# A nanobody against the helices of a cobalt transporter

A single histidine, jutting from a helix and ringed by the binder's side chains, was the landmark of this site. It belonged to a Bacillota cobalt transporter, of which the target may be just one domain. All structures and binding outcomes here were predicted by computer, and none was measured.

Target: MHDDHTHIHEHEHTHDHCSCGEKQAQSSDENLALLNYMLEHNRHHGEDLHELYHSLESAGKAGEAKLVAEAIHYYDHGNEKLAEALKLLGGK

Starting nanobody: QVQLVESGGGLVQAGGSLRLSCGASGTTFSSYVAGWYRQASGKQRELVASIDIYGSTIYADSVKGRFTISRDNAKNTVYLQMNSLKPEDTAVYYCKAWRYRSRGLDEYWGQGTQVTVSS

Modelled complex:
């Protein structure tokens, strides 16, 4: 019983569904969701990088470990910037 | 409550040296990335140096070879050794600590210490 999808368009006065407002809210929500996703993904990636650092150190690969530590350091700066952007968008 | 307190600023002649200290209370510095930022009058605050939990360091190009960041986790303190100072290094210097963990960005700023380099 889904005949109402052919006639639901007669609900012409639901201005709460203004496409301008919904598009702006959806676009803002989409950017907020993307930043949250990227930061959460970066957090998990960072855990793997920390594990790699320790594995390389344990294997006596000091030069390689140093480069991984440097990469982690740049990730930390990148994540700080993304978190600041998230905060400005009204996120946590 | 976490607080970062800078010290060691002051007036110095060009070519001189200063050592800034940043002590933390209310948390342990060892799990944070620590950094020094500076803000000259009329300019945006800029990264000077940072040091991560493994001792990796990053420096602004303008200070490479003259400034050294270090940390002493036993004293819960981060240092900035500033050598061969130039008038262009005149600014308020701020300590920052941050980490990104499951709870999101955890960050703190100090109140700042003035460094003035006279020609």
């Amino acid at each position: 019983m889904h005949d109402d999808h052919t006639h639901i368009h007669e609900h012409e006065h639901t201005h709460d569904h203004c496409s301008c407002g919904e598009k702006q809210a959806q676009s803002s929500d989409e950017n907020l969701a993307l930043l949250n996703y990227m930061l959460e993904h970066n957090r998990h990636h960072g855990e793997d990088l920390h594990e790699l650092y320790h594995s390389l150190e344990s294997a006596g690969k000091a030069g390689e470990a140093k480069l991984v530590a440097e990469a982690i350091h740049y990730y930390d700066h990148g994540n700080e910037k993304l978190a600041e952007a998230l905060k400005l968008l009204g996120g946590k | 409550q976490v607080q970062l307190v800078e010290s060691g600023g002051g007036l110095v002649q060009a070519g001189g040296s200063l050592r800034l200290s940043c002590g933390a209370s209310g948390t342990t510095f060892s799990s944070y990335v620590a950094g020094w930022y500076r803000q000259a009058s009329g300019k945006q605050r800029e990264l000077v140096a940072s040091i991560d939990i493994y001792g990796s360091t990053i420096y602004a190009d303008s200070v490479k070879g003259r400034f050294t960041i270090s940390r002493d986790n036993a004293k819960n303190t981060v240092y900035l050794q500033m050598n061969s100072l130039k008038p262009e290094d005149t600014a308020v210097y701020y300590c920052k600590a941050w980490r990104y963990r499951s709870r999101g960005l955890d960050e703190y700023w100090g109140q700042g210490t003035q460094v003035t380099v006279s020609s």

Numbering runs sequentially along each chain, not by an antibody scheme. The landmark was the target's His73, held by the nanobody's CDR2, while CDR3 lay over the target's Glu80 and reached to Leu39 and Arg43. Each variant made swaps in the incumbent, the best nanobody so far, initially the starting one.

## Variant 1

Ile51Thr and Ile58Ala in CDR2 came with Ser102Thr in CDR3. Ile58 had rested against the target's His73 and Tyr74, while the other two only grazed His73 and Arg43. Computed binding went down sharply, with no reliable pose. Alanine may have been too short to cover the two rings.

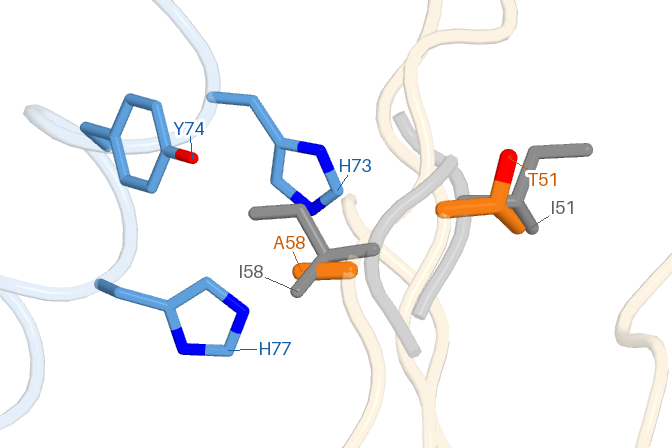
Ile58Ala and Ile51Thr near His73, Tyr74 and His77, with old side chains gray, new ones orange and target residues blue. Dashes in these pictures mark polar contacts in a single prediction; the text follows the consensus of the predictions, so the two can differ.

## Variant 2

Ser50Met and Tyr54Arg both changed CDR2. Ser50 had hydrogen-bonded to the target's His73 and His77. Tyr54 had bonded to its His50 and His54, also lying against Tyr53 and Ala69. Computed binding fell a long way, and no convincing complex emerged. Both swaps removed a bonding hydroxyl, so either could have been responsible.

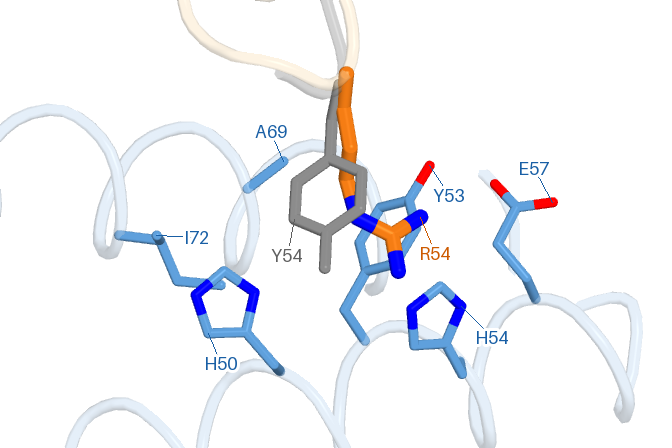
Tyr54Arg, overlaid on the incumbent's pose, by the target's His50, Tyr53 and His54.

## Variant 3

Asp52Arg joined Tyr100Trp and Gly104Ser. Asp52 had touched the target's His73, close to the like-charged Asp76. Tyr100 had lain across its Leu39, Arg43, Asn79 and Ala83, and Gly104 had brushed Arg43. A large drop in computed binding followed, leaving the pose uncertain. Arginine and tryptophan may have been too bulky here.

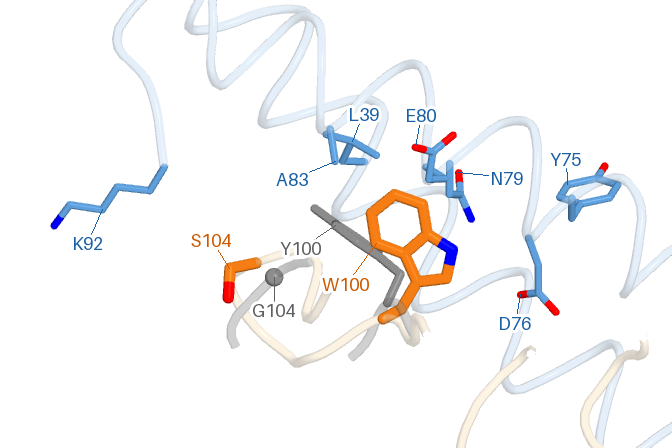
Tyr100Trp and Gly104Ser, overlaid on the incumbent's pose, near the target's Leu39, Asn79 and Ala83.

## Variant 4

Ile58Ala, Tyr100Ser and Glu107Pro replaced residues that had, respectively, covered the target's His73 and Tyr74, lain on its Leu39 patch, and sat near its acidic Glu80 and Glu84. Computed binding went far down, without a settled pose. Trimming two packing side chains probably outweighed any relief of charge repulsion.

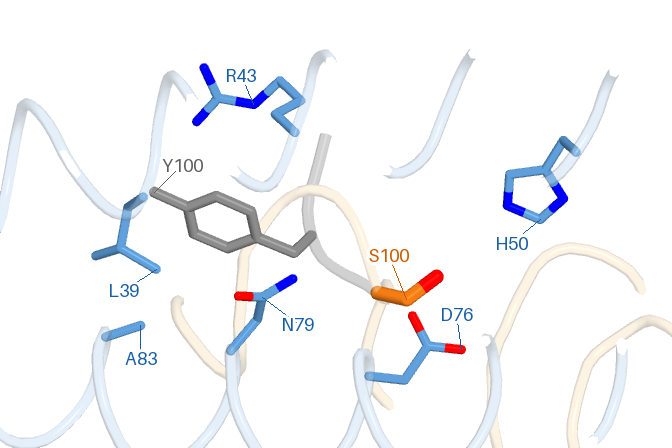
Tyr100Ser, overlaid on the incumbent's pose, facing the target's Leu39, Arg43 and Asn79.

## Variant 5

Tyr54Leu was combined with Ser102Thr and Gly104Ser. The tyrosine had bonded to the target's His50 and His54, whereas the CDR3 pair hardly reached Arg43. Computed binding dropped steeply, and the nanobody could not be placed reliably. Leucine, lacking both ring and hydroxyl, was the likeliest cause.

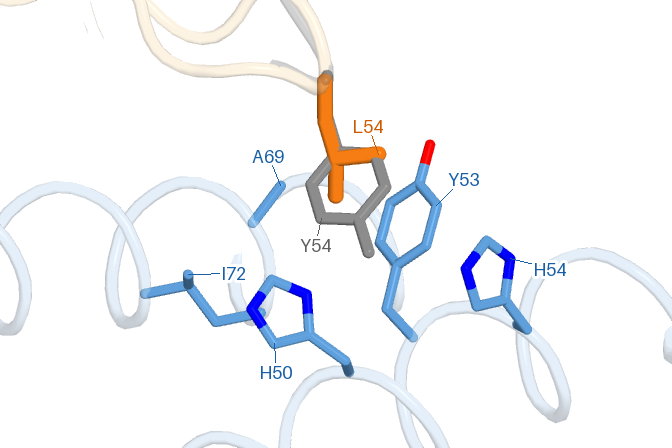
Tyr54Leu, overlaid on the incumbent's pose, among the target's His50, Tyr53 and Ala69.

## Variant 6

Tyr54Trp enlarged the ring beside the target's His50, and Lys96Arg altered the CDR3 residue salt-bridged to its Glu80 and Glu84. Down went computed binding, by a wide margin, with no dependable pose. Although aromaticity and charge were preserved, shape may have mattered at either position.

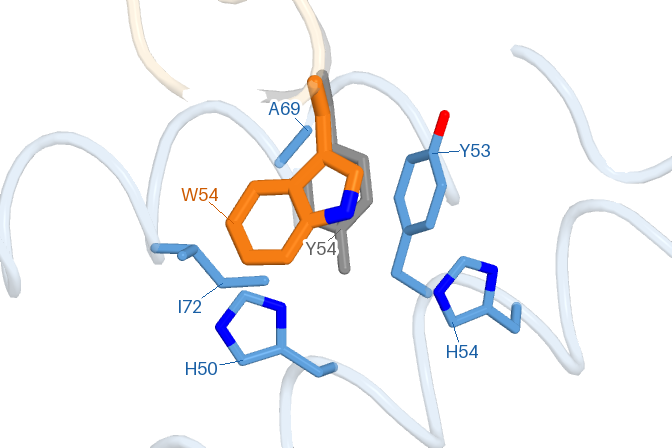
Tyr54Trp, overlaid on the incumbent's pose, beside the target's His50, Tyr53 and His54.

## Variant 7

Arg101Trp, Ser102Trp and Gly104Trp rebuilt the tip of CDR3. Arg101 had bonded through its backbone to the target's Arg43, which the others only skimmed. The result was a heavy fall in computed binding and an unresolved pose. The added bulk may have distorted the loop.

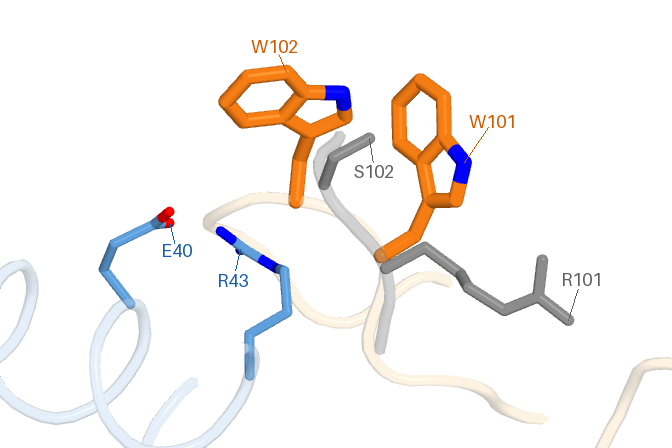
Ser102Trp and Arg101Trp, overlaid on the incumbent's pose, near the target's Glu40 and Arg43.

## Variant 8

Ser31Lys, Ser56Thr and Trp98Phe spanned the CDRs. Ser31 had no lasting contact. Ser56 had touched the target's Glu70 and bonded to His73 through both backbone and side chain. Trp98 had lain on its His77 and Glu80, bonding to the backbone of Asp76.

Computed binding went up, making this the incumbent. Thr56 kept the bonds to His73 and packed against the target's Ala69 and Glu70. Phe98 gave up the hydrogen bond but lay across its Asp76, His77 and Glu80. Lys31 stayed clear, and the binder's Tyr100 lost touch with the target's Asn79. The smaller ring may have seated better, though no swap was tested alone.

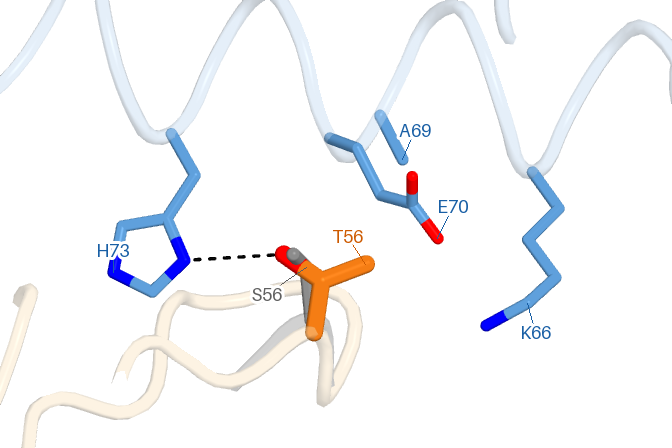
Ser56Thr beside the target's Ala69, Glu70 and His73.

## Variant 9

Ile58Ser, Phe98Tyr and Leu105Val changed three hydrophobic residues. These had covered, in turn, the target's His73 and Tyr74, its Asp76, His77 and Glu80, and its Glu80 and Ala83. Computed binding sank far below the incumbent's, with no credible pose. Each swap shortened a side chain or added polarity, plausibly loosening the packing.

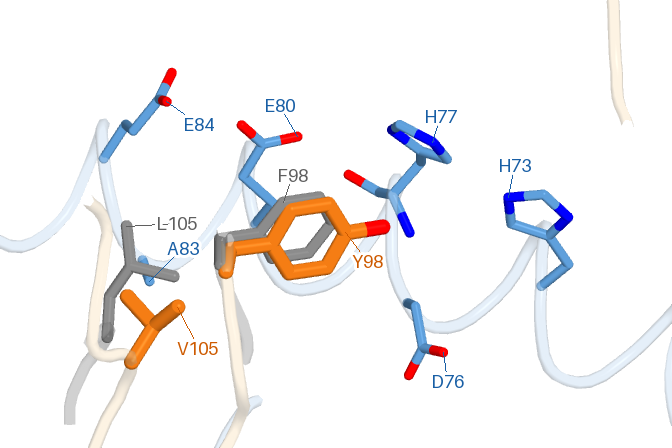
Phe98Tyr and Leu105Val, overlaid on the incumbent's pose, along the target's His77, Glu80 and Ala83.

## Variant 10

Tyr54Glu, Ser102Trp and Glu107Arg came together. Tyr54 had bonded to the target's His50 and touched Tyr53 and Ala69, Ser102 had grazed its Arg43, and Glu107 had been near its Glu80 and Glu84. Computed binding went down markedly, and the pose was unclear. Any attraction from the arginine apparently failed to offset the other changes.

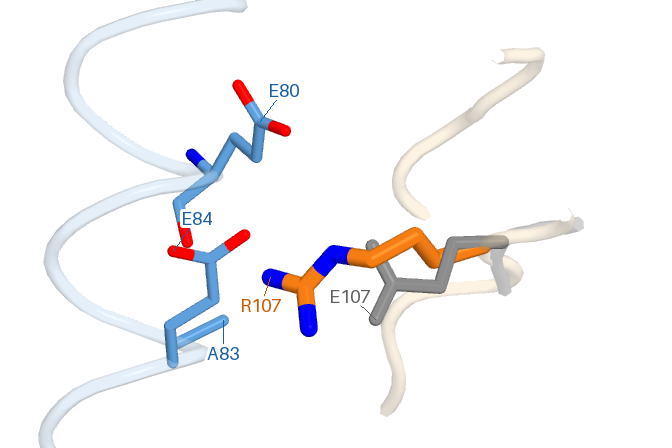
Glu107Arg, overlaid on the incumbent's pose, near the target's Glu80 and Glu84.

## Variant 11

Thr57Ser and Ile58Tyr were paired with Gly104Tyr. Thr57 had skimmed the target's His73, Ile58 had packed against His73 and Tyr74, and Gly104 had no persistent partner. The loss of computed binding was large, with no firm pose. An aromatic ring may have overfilled position 58 or strained CDR3.

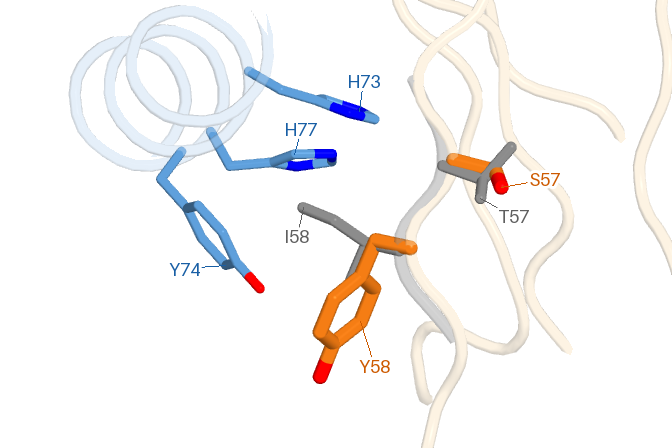
Ile58Tyr and Thr57Ser, overlaid on the incumbent's pose, by the target's His73 and Tyr74.

## Variant 12

Asp52Asn neutralized a residue resting on the target's His73. Tyr100Leu replaced the ring lying on its Leu39, Arg43 and Ala83.

Computed binding rose, and both swaps were carried forward. Asn52 stayed on His73 and added a hydrogen bond to the target's Ala69 backbone, probably because an amide can donate where a carboxylate cannot. Leu100 kept the target's Leu39 and Arg43 and traded Ala83 for Asn79, suggesting that this patch needed no ring. Their separate contributions remained unknown.

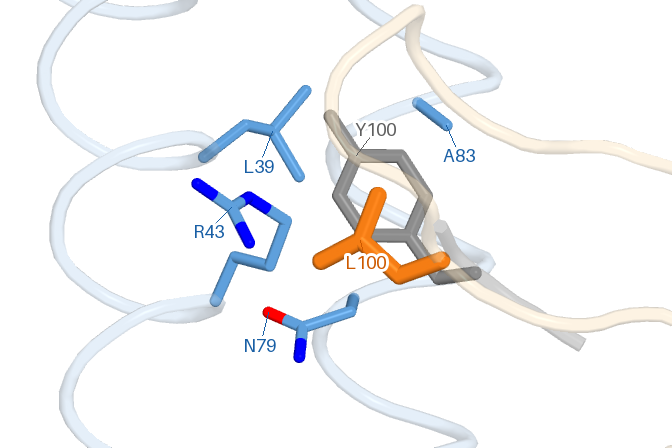
Tyr100Leu against the target's Leu39, Arg43 and Asn79.

## Variant 13

Thr57Val, Ile58Thr and Ser102Asp came next. Thr57 had brushed the target's His73, Ile58 had covered His73 and Tyr74, and Ser102 by now leaned on its Arg43. Computed binding plunged, leaving no trustworthy pose. Threonine may have offered the two rings too little nonpolar surface.

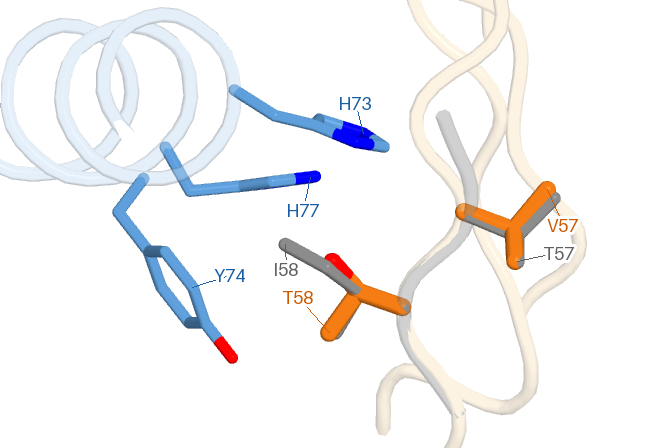
Ile58Thr and Thr57Val, overlaid on the incumbent's pose, near the target's His73 and Tyr74.

## Variant 14

Lys96Arg, Phe98Lys and Leu100Met all lay in CDR3. Lys96 had paired with the target's Glu80, Phe98 had covered its Asp76, His77 and Glu80, and Leu100 had touched its Leu39, Arg43 and Asn79.

Computed binding went down substantially. Arg96 retained the salt bridge, and Lys98 made new ones to the target's Asp76 and Glu80. However, Met100 found no stable contact, the binder's Val33 left Asp76, and its Ser50 left His77. Charge pairing seemed a poor substitute for close packing.

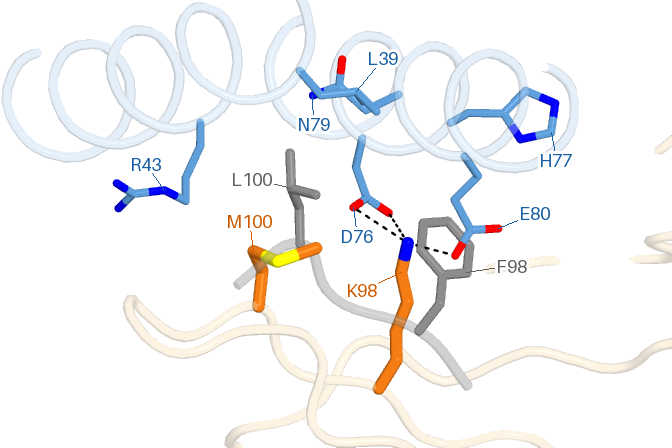
Phe98Lys and Leu100Met near the target's Leu39, Asp76 and Glu80.

## Variant 15

Tyr54Asn accompanied Phe98Lys and Arg101Ile. Tyr54 had bonded to the target's His50 and nestled against Tyr53, Ala69 and Ile72. Phe98 had spanned its Asp76, His77 and Glu80, while Arg101 scarcely met Arg43. Computed binding fell steeply, without a convincing pose, probably because two packed rings went at once.

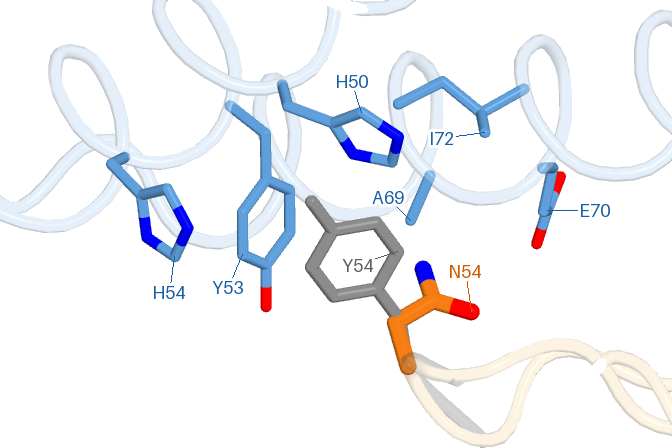
Tyr54Asn, overlaid on the incumbent's pose, among the target's His50, Tyr53 and Ile72.

## Variant 16

Ser50Thr, Phe98Asn and Leu105Tyr were made together. Ser50 had bonded to the target's His73 and His77, Phe98 had lain over its Asp76, His77 and Glu80, and Leu105 had touched its Ala83.

Computed binding ended much lower. Thr50 preserved both bonds and Tyr105 reached the target's Glu80 as well as Ala83, but Asn98 held nothing steadily. That pointed to the missing phenyl ring as the main cost.

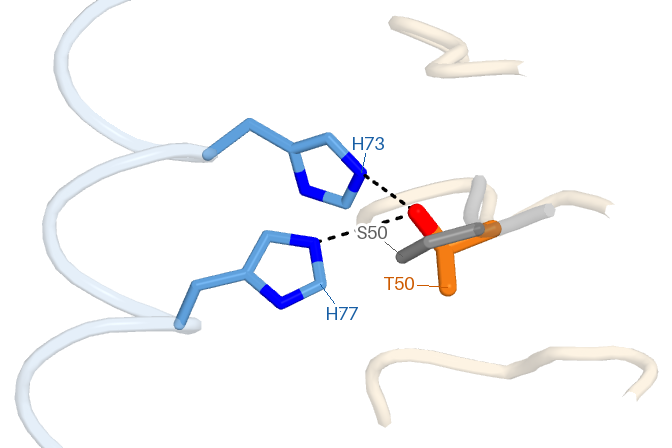
Ser50Thr beside the target's His73 and His77.

## Variant 17

Thr56Ser restored the original serine, alongside Ile58Leu and Arg103Gly. Thr56 had bonded to the target's His73 and touched Ala69 and Glu70. Ile58 had covered its His73 and Tyr74, and Arg103 had no regular partner.

Up went computed binding, giving a new incumbent. Ser56 kept its bonds and packed against the target's Glu70 and His73, Leu58 covered the same rings, and Gly103 just brushed Glu40. The binder's Leu100 gained the target's Asn42, while its Ser50 still bonded to His77 but no longer packed there. Leucine's branching or a more flexible CDR3 may have helped, but these small shifts did not clearly explain the gain.

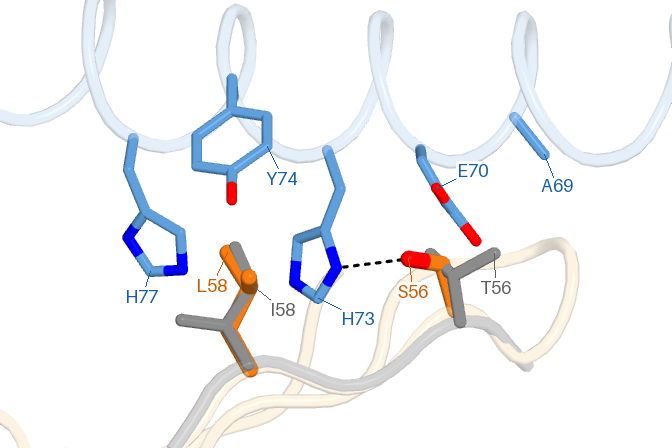
Thr56Ser and Ile58Leu by the target's Glu70, His73 and Tyr74.

## Variant 18

Ile53Glu, Tyr54Trp and Glu107Tyr were combined. Ile53 had grazed the target's His50, while Tyr54 had bonded to it and touched Tyr53, Ala69 and Ile72. Glu107 by now formed a salt bridge with the target's Lys87.

Computed binding went down a great deal. Glu53 remained marginal, and Trp54 kept His50 but exchanged its other partners for the target's His54. Tyr107 held Lys87 by only a hydrogen bond. The binder's Lys96 gained a bridge to Glu84, yet its Tyr37, Asn52 and Ser56 lost their holds on the target's Glu80, Ala69 and Glu70, respectively. The larger ring may have nudged CDR2 out of place.

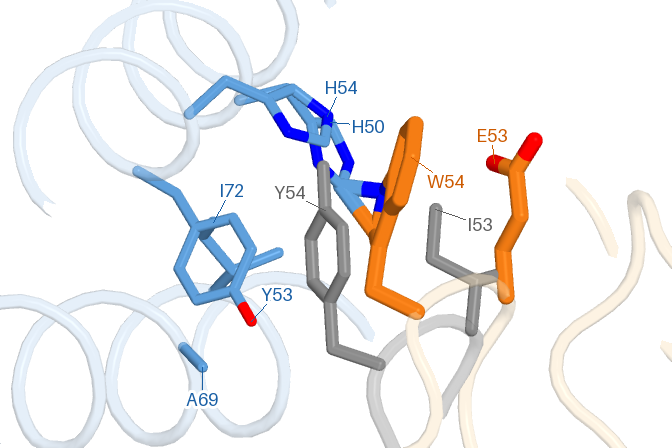
Tyr54Trp and Ile53Glu near the target's His50, Tyr53 and His54.

## What the target wanted

Variant 17 was the best design, with a confidently modelled interface and computed binding far above the start. It carried Ser31Lys, Asp52Asn, Ile58Leu, Trp98Phe, Tyr100Leu and Arg103Gly.

Final nanobody: QVQLVESGGGLVQAGGSLRLSCGASGTTFSKYVAGWYRQASGKQRELVASINIYGSTLYADSVKGRFTISRDNAKNTVYLQMNSLKPEDTAVYYCKAFRLRSGGLDEYWGQGTQVTVSS

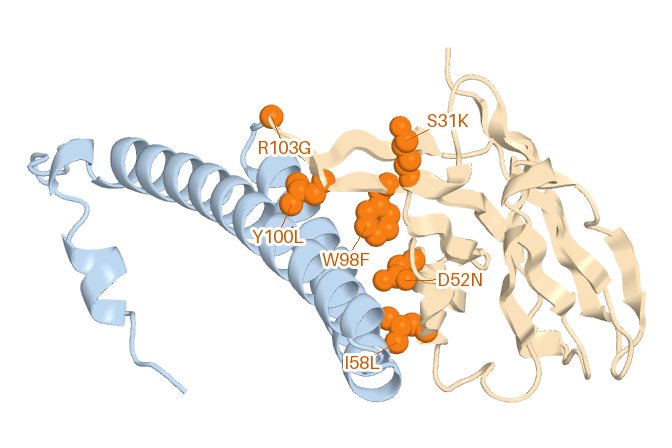
The final complex, with the target pale blue, the binder pale orange and side chains differing from the start as orange spheres.

Around the target's His73, the predictions favored small hydroxyl residues at binder positions 50 and 56, a neutral amide at 52, and leucine or isoleucine at 58. They favored tyrosine at 54, bonded to the target's His50 and packed against Tyr53, Ala69 and Ile72. Every variant that replaced it lost computed binding.

In CDR3, they favored phenylalanine at 98 over the target's Asp76, His77 and Glu80, and leucine at 100 against its Leu39 and Arg43. The binder's Lys96 and Glu107 paired with the target's Glu80 and Lys87, while its Leu105 and framework Tyr37 and Leu47 added packing.

The predictions argued against small, polar or aromatic residues at 58, polar or charged ones at 98, and bulky rings at the CDR3 tip. Since swaps always came in groups, these preferences remain inferences, but snug packing appeared to count for more than added salt bridges.